The target is a winged helix-turn-helix transcriptional regulator from Gammaproteobacteria, or possibly one domain of it. The site spans a helical stretch near its N-terminus and the strand and loops near its C-terminus.

Target sequence: MRVEMRVKTPDRVLSLLVNQPTLTLAEIAAHLGKSTSTIERAVAKLKQQNKLAFYGPKKGGYWQVLGE

Starting antibody Fv: VH: QVQLVQSGAEVKKPGASVKVSCKASGYTSTFLVIHWVRQAPGQGLEWMGRIVPLDGITKYAPRLQDRVTMTRDTSTSTVYMELSSLRSEDTAVYYCASLRTYRSYWGQGTTVTVSS VL: DVVMTQSPLSLPVTLGQPASISCKSSQSLFKEHLDKFLNWFQQRPGQSPRRLIYQASKRAPGVPDRFSGSGSGTDFTLKISRVEAEDVGVYYCLQSLHQPLLFGQGTRLEIK

Here is the predicted structure of the unmutated complex.
Amino acid sequence: MRVEMRVKTPDRVLSLLVNQPTLTLAEIAAHLGKSTSTIERAVAKLKQQNKLAFYGPKKGGYWQVLGE
Amino acid sequence: QVQLVQSGAEVKKPGASVKVSCKASGYTSTFLVIHWVRQAPGQGLEWMGRIVPLDGITKYAPRLQDRVTMTRDTSTSTVYMELSSLRSEDTAVYYCASLRTYRSYWGQGTTVTVSS
Amino acid sequence: DVVMTQSPLSLPVTLGQPASISCKSSQSLFKEHLDKFLNWFQQRPGQSPRRLIYQASKRAPGVPDRFSGSGSGTDFTLKISRVEAEDVGVYYCLQSLHQPLLFGQGTRLEIK
């Protein structure tokens, strides 16, 4: 089992957004090789868990990884 | 629970290269971005760059970009920083770090001495 | 690049007295969000750095409440309300909104 196989999609999303806080959902999906709906669900879960938030206007805003 | 453990001290001659390893204990979501930061004797902290271990994407400090390479080995939960064409000014303690939103985890540091 | 400039660079303080350290950004273009990504680190003698403050004003886990951060836009401050012997070390500010990450030059705090 490789280390990458243990990393769940929500954690992969967090990794990208810590590094690139202005990515769109479509860009995240393309980067991870996942469907947009998969990313939407992962992001919704992260927001519910207070691990991720979006701030500012739809254009020009940013993601922030919250908590540990 | 979460630790970054670095390889041991190195002594190098000018013109050589050095490769420092940083192994994450339980290489998990808490180590999603690994930064490399060095500190010359008596000096401040200098960011060298970072790697995202998941996809291997790197970003390097402009001052070092021609000489630094960062890689990872996901099978061993290890990242590497290699600095080439060493000079005496590269003598420093080299740290790997996970700089998340509010927590930070730092390796113990690796002393690299460059002397003729 | 977003350069962070600290002052003072050397800060001798009497034990039990307050200390204050300033950090200023070179770039006004990022000032709207900079406080959300403004950090303070402490490096005690012989140790790796540790984070004290994130998001300009929030203490990291385990950091005593005598440490506080403030500021917005391009100007930020770290305060220690009552300096203790264990606070000896070098303090660095850092913004993590944009790379390259450029630490401030550091402020060396010593007990006089």

All structures and binding outcomes here are computed, not measured. Numbering is sequential along each chain. Antibody residues are marked HC (heavy chain) or LC (light chain), and unmarked residues belong to the target.

Initially, HC Leu32 and HC Val33 pack against Leu14 and Val18, respectively, and HC Arg50 hydrogen-bonds to Asn19. HC Tyr102 rests on Gly67 and Glu68, while LC His33, LC Lys36 and LC Phe37 surround Tyr62.

## Variant 1

The variant with HC Ser29→Val, HC Arg50→Glu and HC Leu54→Val is predicted to bind worse than the starting design. No reliable pose emerges. In CDR-H2, glutamate reverses the charge of the residue that bonds to Asn19, and valine shortens a side chain grazing Arg12. HC Ser29 has no stable contact to lose.

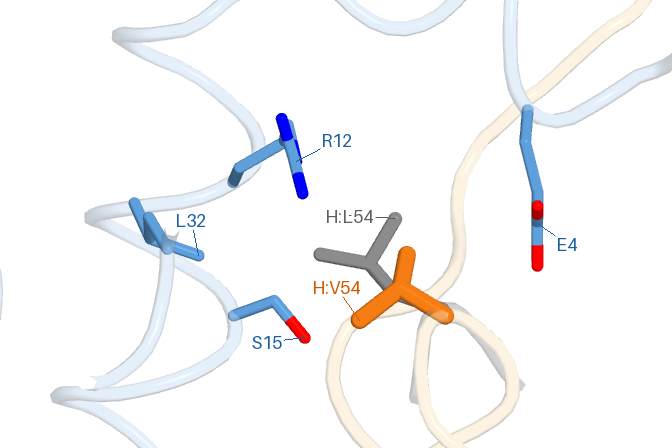
HC Leu54→Val, overlaid on the earlier pose near Glu4, Arg12 and Ser15, with the old side chain gray, the new one orange and target residues blue. Only one of the repeated predictions is pictured each time, with dashes for its possible hydrogen bonds; only those that persist from model to model count as bonds in the text.

## Variant 2

According to the structural model, HC Tyr27→His, HC Pro53→Ser and HC Leu54→Gly decrease binding. The variant has no dependable placement. Of the replaced residues, only HC Leu54 reaches the target, and only lightly, so contacts explain little. Losing proline and gaining glycine may loosen CDR-H2.

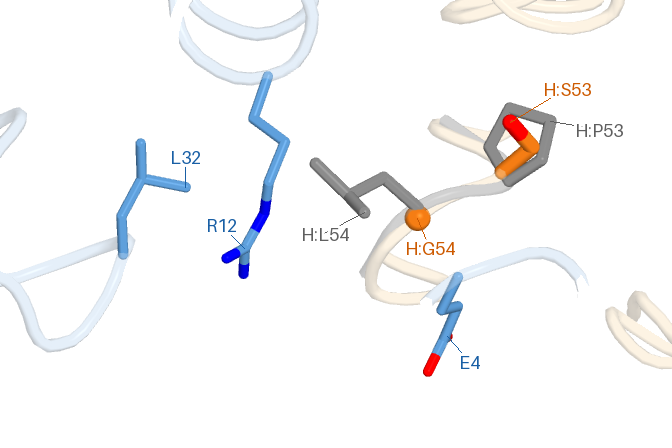
HC Leu54→Gly and HC Pro53→Ser, overlaid on the earlier pose near Glu4 and Arg12.

## Variant 3

With HC Arg50→Ser and HC Leu54→Asp, predicted affinity falls behind the best design so far. The pose is uncertain. Serine is probably too short to preserve the bond to Asn19, and aspartate, although it could complement Arg12, gives up a nonpolar surface.

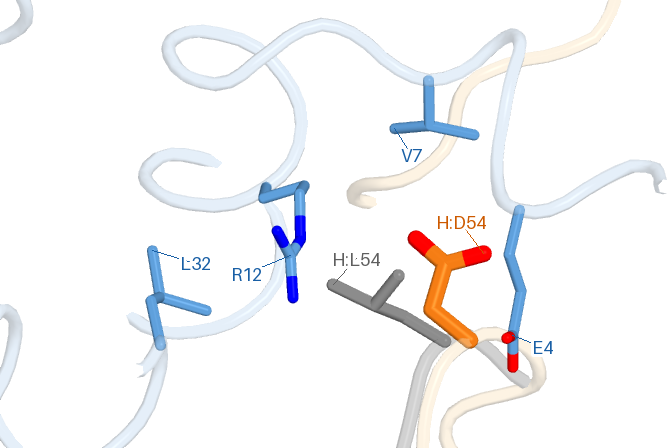
HC Leu54→Asp, overlaid on the earlier pose near Glu4, Val7 and Arg12.

## Variant 4

The model says HC Arg50→Lys and HC Ile57→Val weaken the interface. Both are conservative, yet no clear pose results. Lysine keeps the charge but may not reproduce arginine's hydrogen-bond geometry at Asn19, while valine trims a marginal contact with His31.

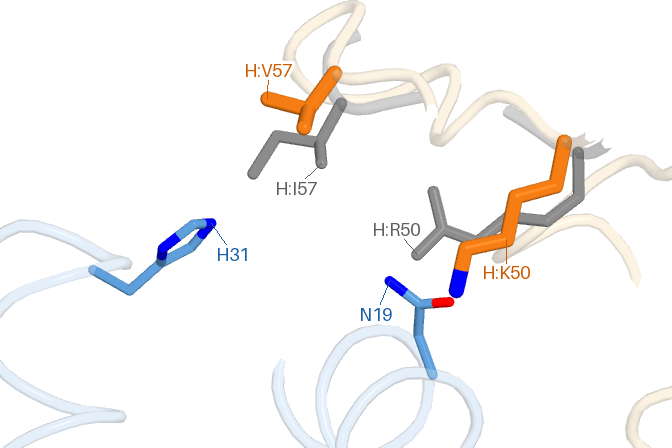
HC Arg50→Lys and HC Ile57→Val, overlaid on the earlier pose near Asn19 and His31.

## Variant 5

The variant with HC Leu32→Val and HC Val52→Arg is expected to bind worse. Its position on the target is unresolved. Valine shortens the CDR-H1 residue packed against Leu14, and arginine introduces a long, charged side chain that may crowd Ser15 and Asn19.

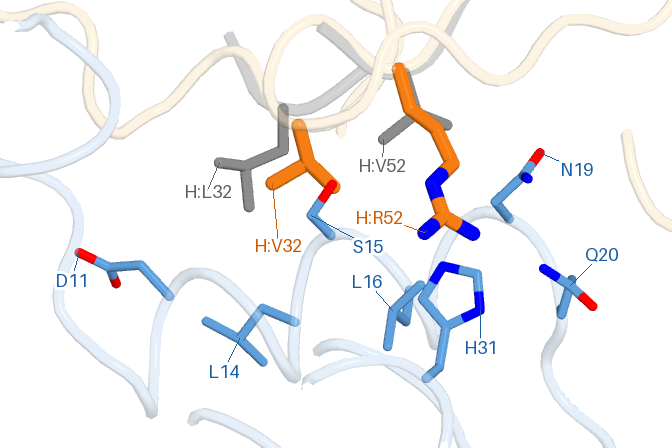
HC Leu32→Val and HC Val52→Arg, overlaid on the earlier pose near Leu14, Ser15 and Asn19.

## Variant 6

In the structural model, HC Tyr27→Ile, HC Leu32→Val and HC Tyr102→Phe leave binding about the same, and none is carried forward. The new side chains make no stable contacts, so the former packing on Leu14, Gly67 and Glu68 is lost. In apparent compensation, HC Thr30 bonds to Asp11 and HC Phe31 settles on Ser15 and Val18. Tolerance of HC Val32 here suggests that HC Arg52 is the greater liability in variant 5.

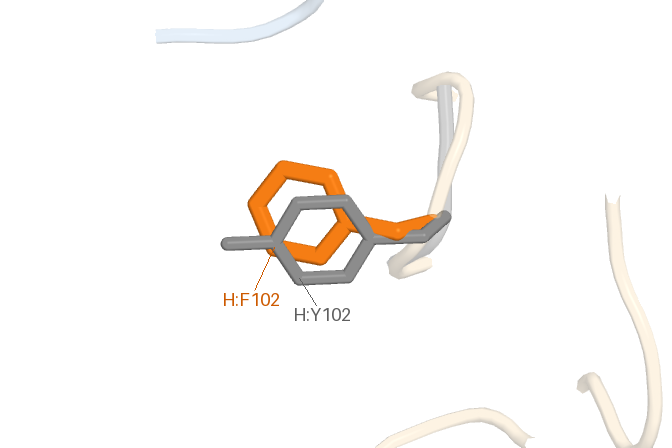
HC Tyr102→Phe, with the old binder overlaid on the new pose and no target residue close enough to draw.

## Variant 7

For HC Val33→Leu, HC Thr101→Glu and LC Phe37→Arg, computed affinity comes out behind. The model finds no convincing arrangement. Leucine adds bulk against Val18, glutamate brings negative charge toward the acidic C-terminus, and arginine replaces an aromatic partner of Tyr62. Any of these could contribute.

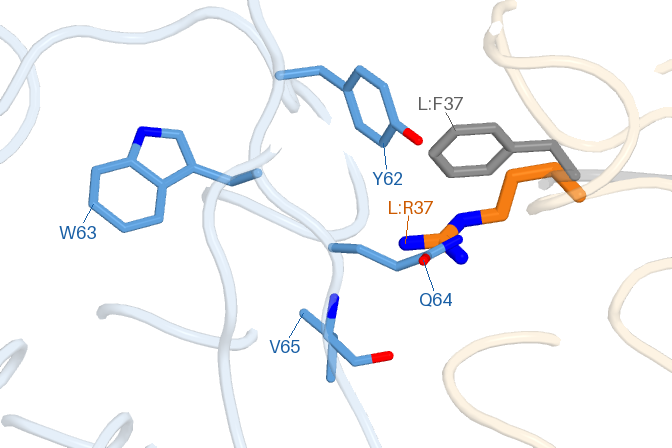
LC Phe37→Arg, overlaid on the earlier pose near Tyr62 and Gln64.

## Variant 8

The model indicates that HC Val33→Tyr and HC Arg103→Lys weaken the interface. The pose is again unreliable. HC Arg103 only brushes Glu68, and lysine retains its charge, so crowding of Val18 by the large tyrosine ring seems the likelier cause.

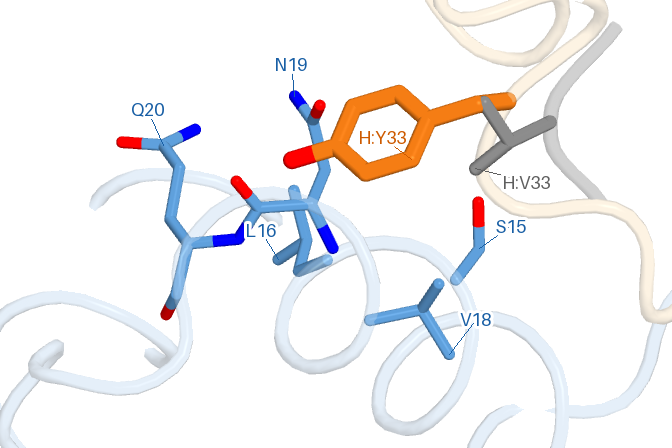
HC Val33→Tyr, overlaid on the earlier pose near Val18 and Asn19.

## Variant 9

The variant with HC Leu32→Tyr, HC Val33→Pro and LC Leu29→Pro is predicted to bind far better and becomes the best design so far. The pose shifts. Where leucine met Leu14, HC Tyr32 packs against Val18, Val65 and Glu68, its broad ring bridging the helix and the C-terminal segment. Compact HC Pro33 keeps the Val18 contact and may stiffen the loop, while LC position 29 stays off the target.

HC Phe31 also gains packing on Ser15 and Val18, and HC Thr101 pairs with Glu68 backbone to backbone. The tyrosine is a plausible contributor, but no substitution is tested alone.

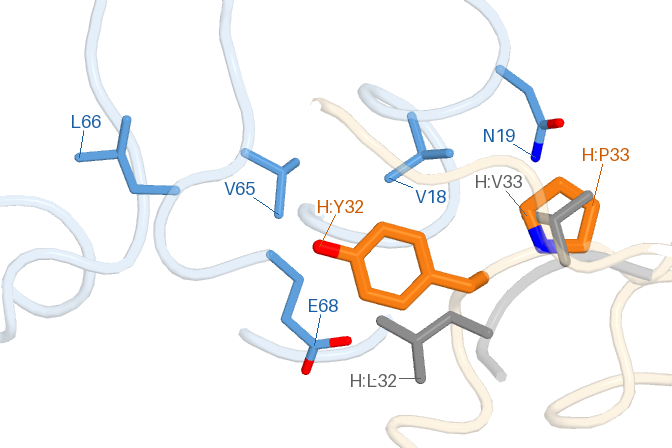
HC Leu32→Tyr and HC Val33→Pro near Val18, Val65 and Glu68, with the old binder overlaid on the new pose.

## Variant 10

According to the structural model, HC Asp55→Asn and LC Gln99→Asn increase binding, and both are carried forward. HC position 55 moves from grazing Ser15 to grazing Glu4, where a neutral amide may be better tolerated than a carboxylate. The shorter LC Asn99 gives up glutamine's hydrogen bond and packing at Asn19.

The gain may instead come from the shifted pose. HC Tyr27 now bonds to Asp11, and HC Phe31 leaves Leu14, Val18 and Val65 for Val7 and Asp11.

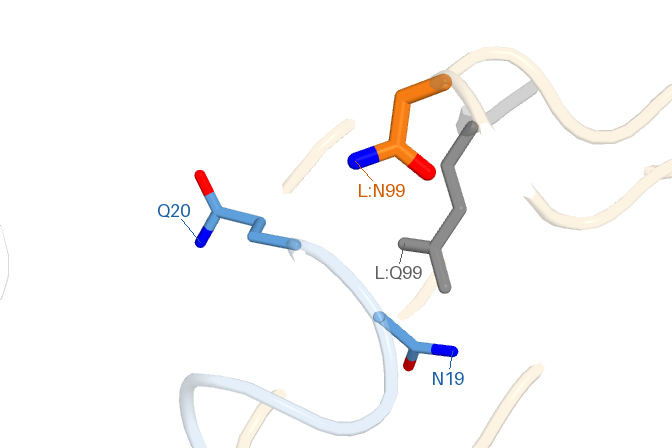
LC Gln99→Asn beside Asn19 and Gln20.

## Variant 11

With HC Tyr32→Ile, LC His33→Leu and LC Leu97→Gln, predicted affinity falls far behind variant 10. No credible pose remains. Isoleucine probably cannot cover the tyrosine's footprint, which now includes Leu14 and Ser15. Leucine cannot make histidine's hydrogen bond to the Gly60 backbone, and LC Leu97 has only slight contact with Pro21 and Thr22 to lose.

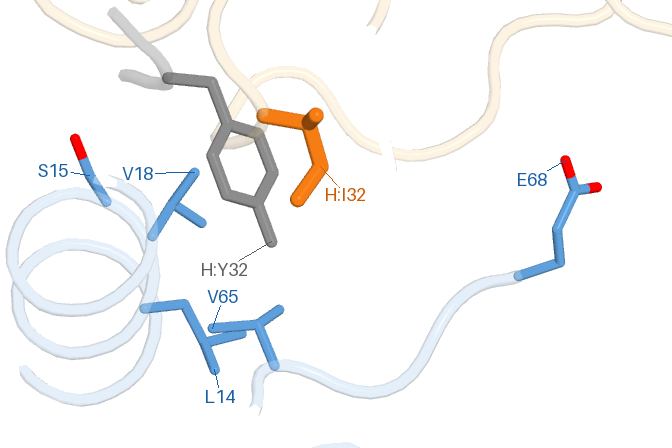
HC Tyr32→Ile beside Leu14, Val18, Val65 and Glu68.

## Variant 12

The model says HC Thr101→Val, LC Lys36→Ser and LC Asn99→Gln greatly weaken the interface. Valine lacks the hydroxyl that bonds to the Val65 backbone and engages Glu68 instead. LC Ser36 packs on and bonds to Tyr62, but the backbone bond to Gln64 disappears.

LC Gln99 and HC Arg50 regain their bonds to Asn19, evidently without compensating. HC Tyr27 releases Asp11, and HC Phe31 returns to Leu14 and Val18.

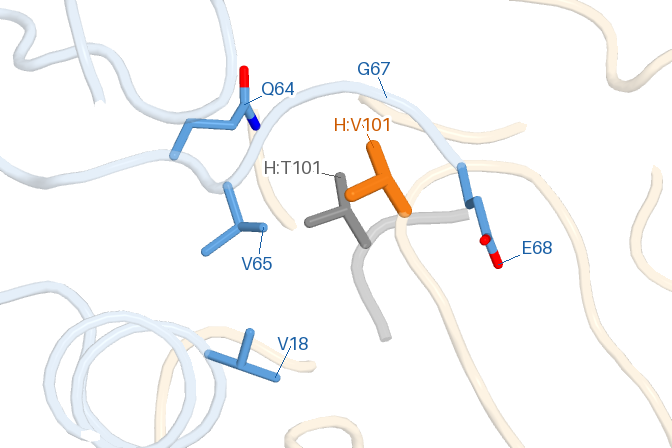
HC Thr101→Val beside Val65, Gly67 and Glu68.

## Variant 13

The variant with HC Asn55→Asp and HC Ser104→Thr is expected to bind worse. The restored aspartate lies near Ser15 rather than Glu4, and the CDR-H1 contacts with Val7 and Asp11 are lost. HC position 104 makes no stable contact in either form, which points to the reversion, possibly through repulsion from Glu4.

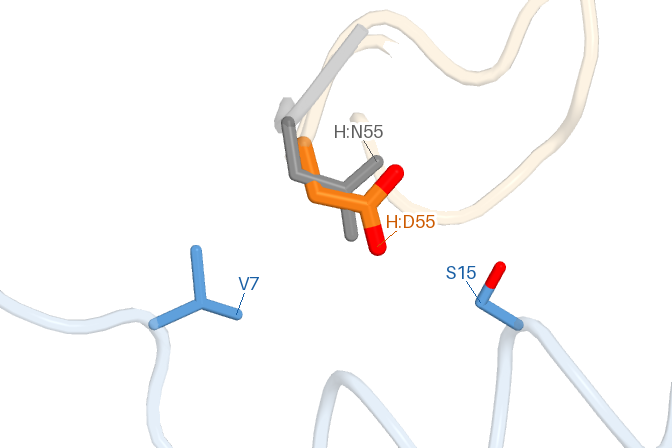
HC Asn55→Asp near Val7 and Ser15, with the old binder overlaid on the new pose.

## Variant 14

In the structural model, HC Pro33→Asn, HC Arg50→Leu and HC Asn55→Lys sharply decrease binding. HC Asn33 trades nonpolar packing on Val18 for a hydrogen bond and packing at Asn19. HC position 50 still only skims Gln20, and HC Lys55 lies near His31 instead of pairing with Glu4.

New contacts gather around Asn19, but HC Tyr32 loses Leu14 and Val18, and HC Tyr27 loses Asp11. The added contacts appear to be a poor exchange for that hydrophobic patch.

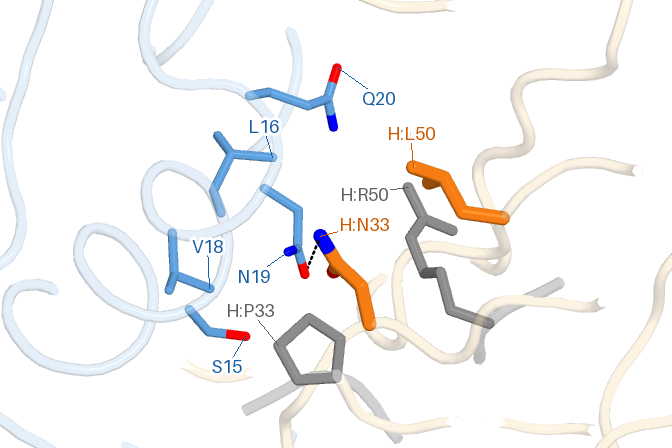
HC Pro33→Asn and HC Arg50→Leu beside Val18, Asn19 and Gln20.

## Variant 15

For HC Tyr32→Phe, HC Thr101→Ser and LC His33→Asn, computed affinity comes out far behind. No trustworthy pose is found. Phenylalanine drops the hydroxyl from the bridging ring, serine removes a methyl group beside Val65, and asparagine offers less surface to Gly61 and Tyr62. These modest changes may add up, but their effects cannot be separated.

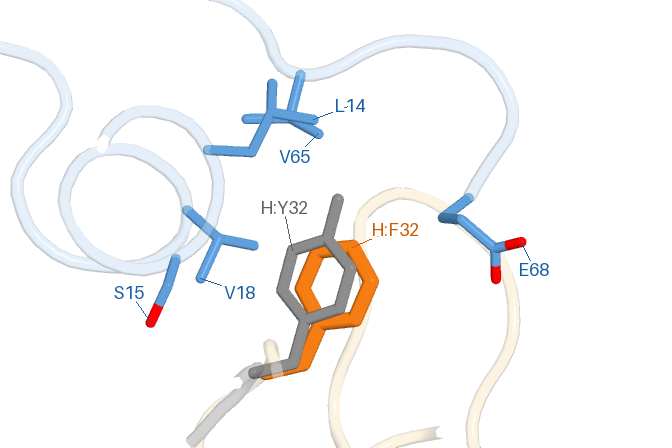
HC Tyr32→Phe beside Leu14, Val18, Val65 and Glu68.

## Variant 16

The model indicates that HC Pro53→Leu, HC Arg103→Ser and LC Asn99→Gln greatly weaken the interface. In the best design so far, HC Arg103 bonds to the backbones of Gly67 and Glu68, packs on Glu68 and forms a salt bridge with it. Short, neutral serine keeps only a bond to the Glu68 backbone.

HC position 53 stays off the target. Although LC Gln99 regains Asn19 and HC Ser29 bonds to Glu68, CDR-H1 loses Val7 and Asp11.

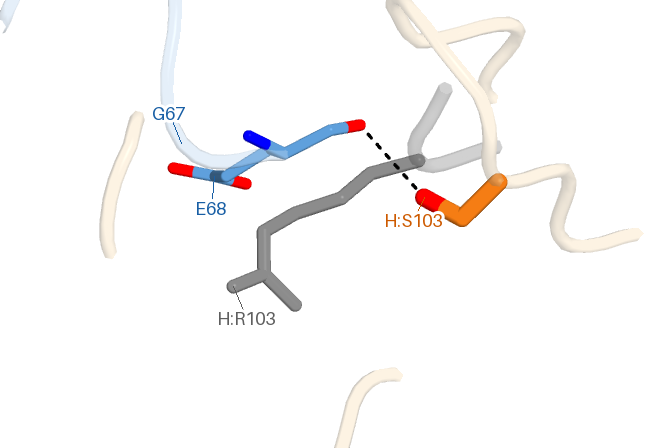
HC Arg103→Ser beside Gly67 and Glu68.

## Variant 17

The variant with HC Arg103→Ser and LC Lys36→Ser is predicted to bind far worse. The serines bond to Glu68 and Tyr62, respectively, but the salt bridge and the LC backbone bond to Gln64 are gone. CDR-H1 again slips off Val7 and Asp11. Each substitution also appears in another large predicted loss, suggesting that long, basic side chains suit these positions, though neither is isolated.

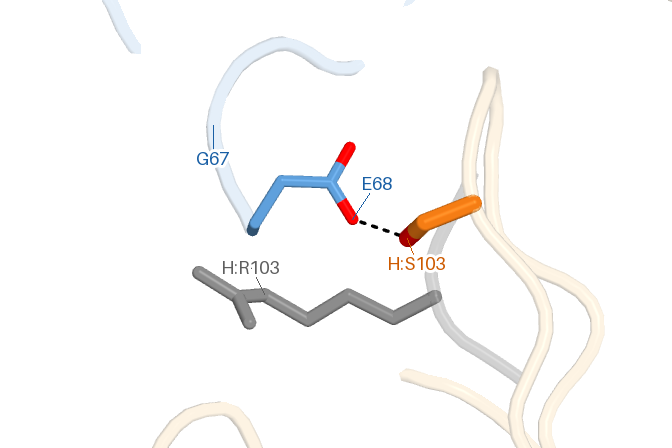
HC Arg103→Ser beside Gly67 and Glu68.

## Variant 18

According to the structural model, HC Thr30→Ser, HC Asn55→Asp and LC Lys36→Leu greatly decrease binding. The pose is unresolved. Serine trims the residue packed on Val3, aspartate restores negative charge near Glu4, and leucine places a branched, uncharged side chain by Tyr62. The drop exceeds that of variant 13, so the reversion is probably not the only cause.

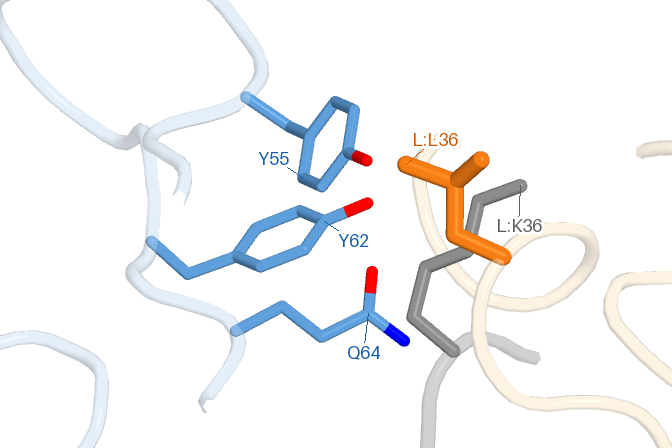
LC Lys36→Leu beside Tyr62 and Gln64.

## Final design

The best design overall is variant 10, carrying HC Leu32→Tyr, HC Val33→Pro, HC Asp55→Asn, LC Leu29→Pro and LC Gln99→Asn. It is predicted to bind far better than the starting design, with moderate confidence in the modelled interface.

Final sequence: VH: QVQLVQSGAEVKKPGASVKVSCKASGYTSTFYPIHWVRQAPGQGLEWMGRIVPLNGITKYAPRLQDRVTMTRDTSTSTVYMELSSLRSEDTAVYYCASLRTYRSYWGQGTTVTVSS VL: DVVMTQSPLSLPVTLGQPASISCKSSQSPFKEHLDKFLNWFQQRPGQSPRRLIYQASKRAPGVPDRFSGSGSGTDFTLKISRVEAEDVGVYYCLQSLHNPLLFGQGTRLEIK

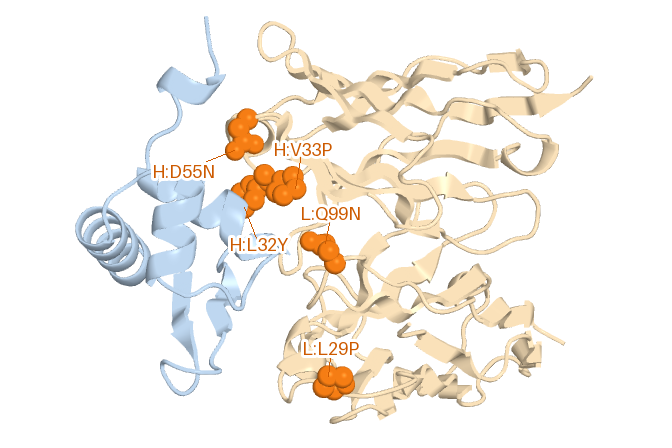
The final complex, with the target pale blue, the binder pale orange and side chains that differ from the start as orange spheres.

## What the target wants from a binder

The predictions favor tyrosine at HC 32, spanning Leu14, Val18, Val65 and Glu68, beside a compact nonpolar residue such as proline at HC 33. Toward the N-terminus, they favor HC Tyr27 bonding to Asp11, HC Phe31 and HC Leu54 packing around Val7, and neutral HC Asn55 near Glu4, which forms a salt bridge with framework HC Arg72.

At the C-terminus, the favored CDR-H3 offers hydrogen bonds to the target backbone through HC Thr101, HC Tyr102 and HC Arg103, and positive charge to Glu68 through HC Arg100 and HC Arg103. LC His33, LC Lys36 and LC Phe37 supply rings and a long side chain around Tyr62.

The predictions disfavor bulk at HC 33, charge at HC 55, shorter side chains at HC 103 or LC 36, and bonds to Asn19 gained at the expense of contacts with Asp11. Because every variant combines substitutions, these preferences remain inferences.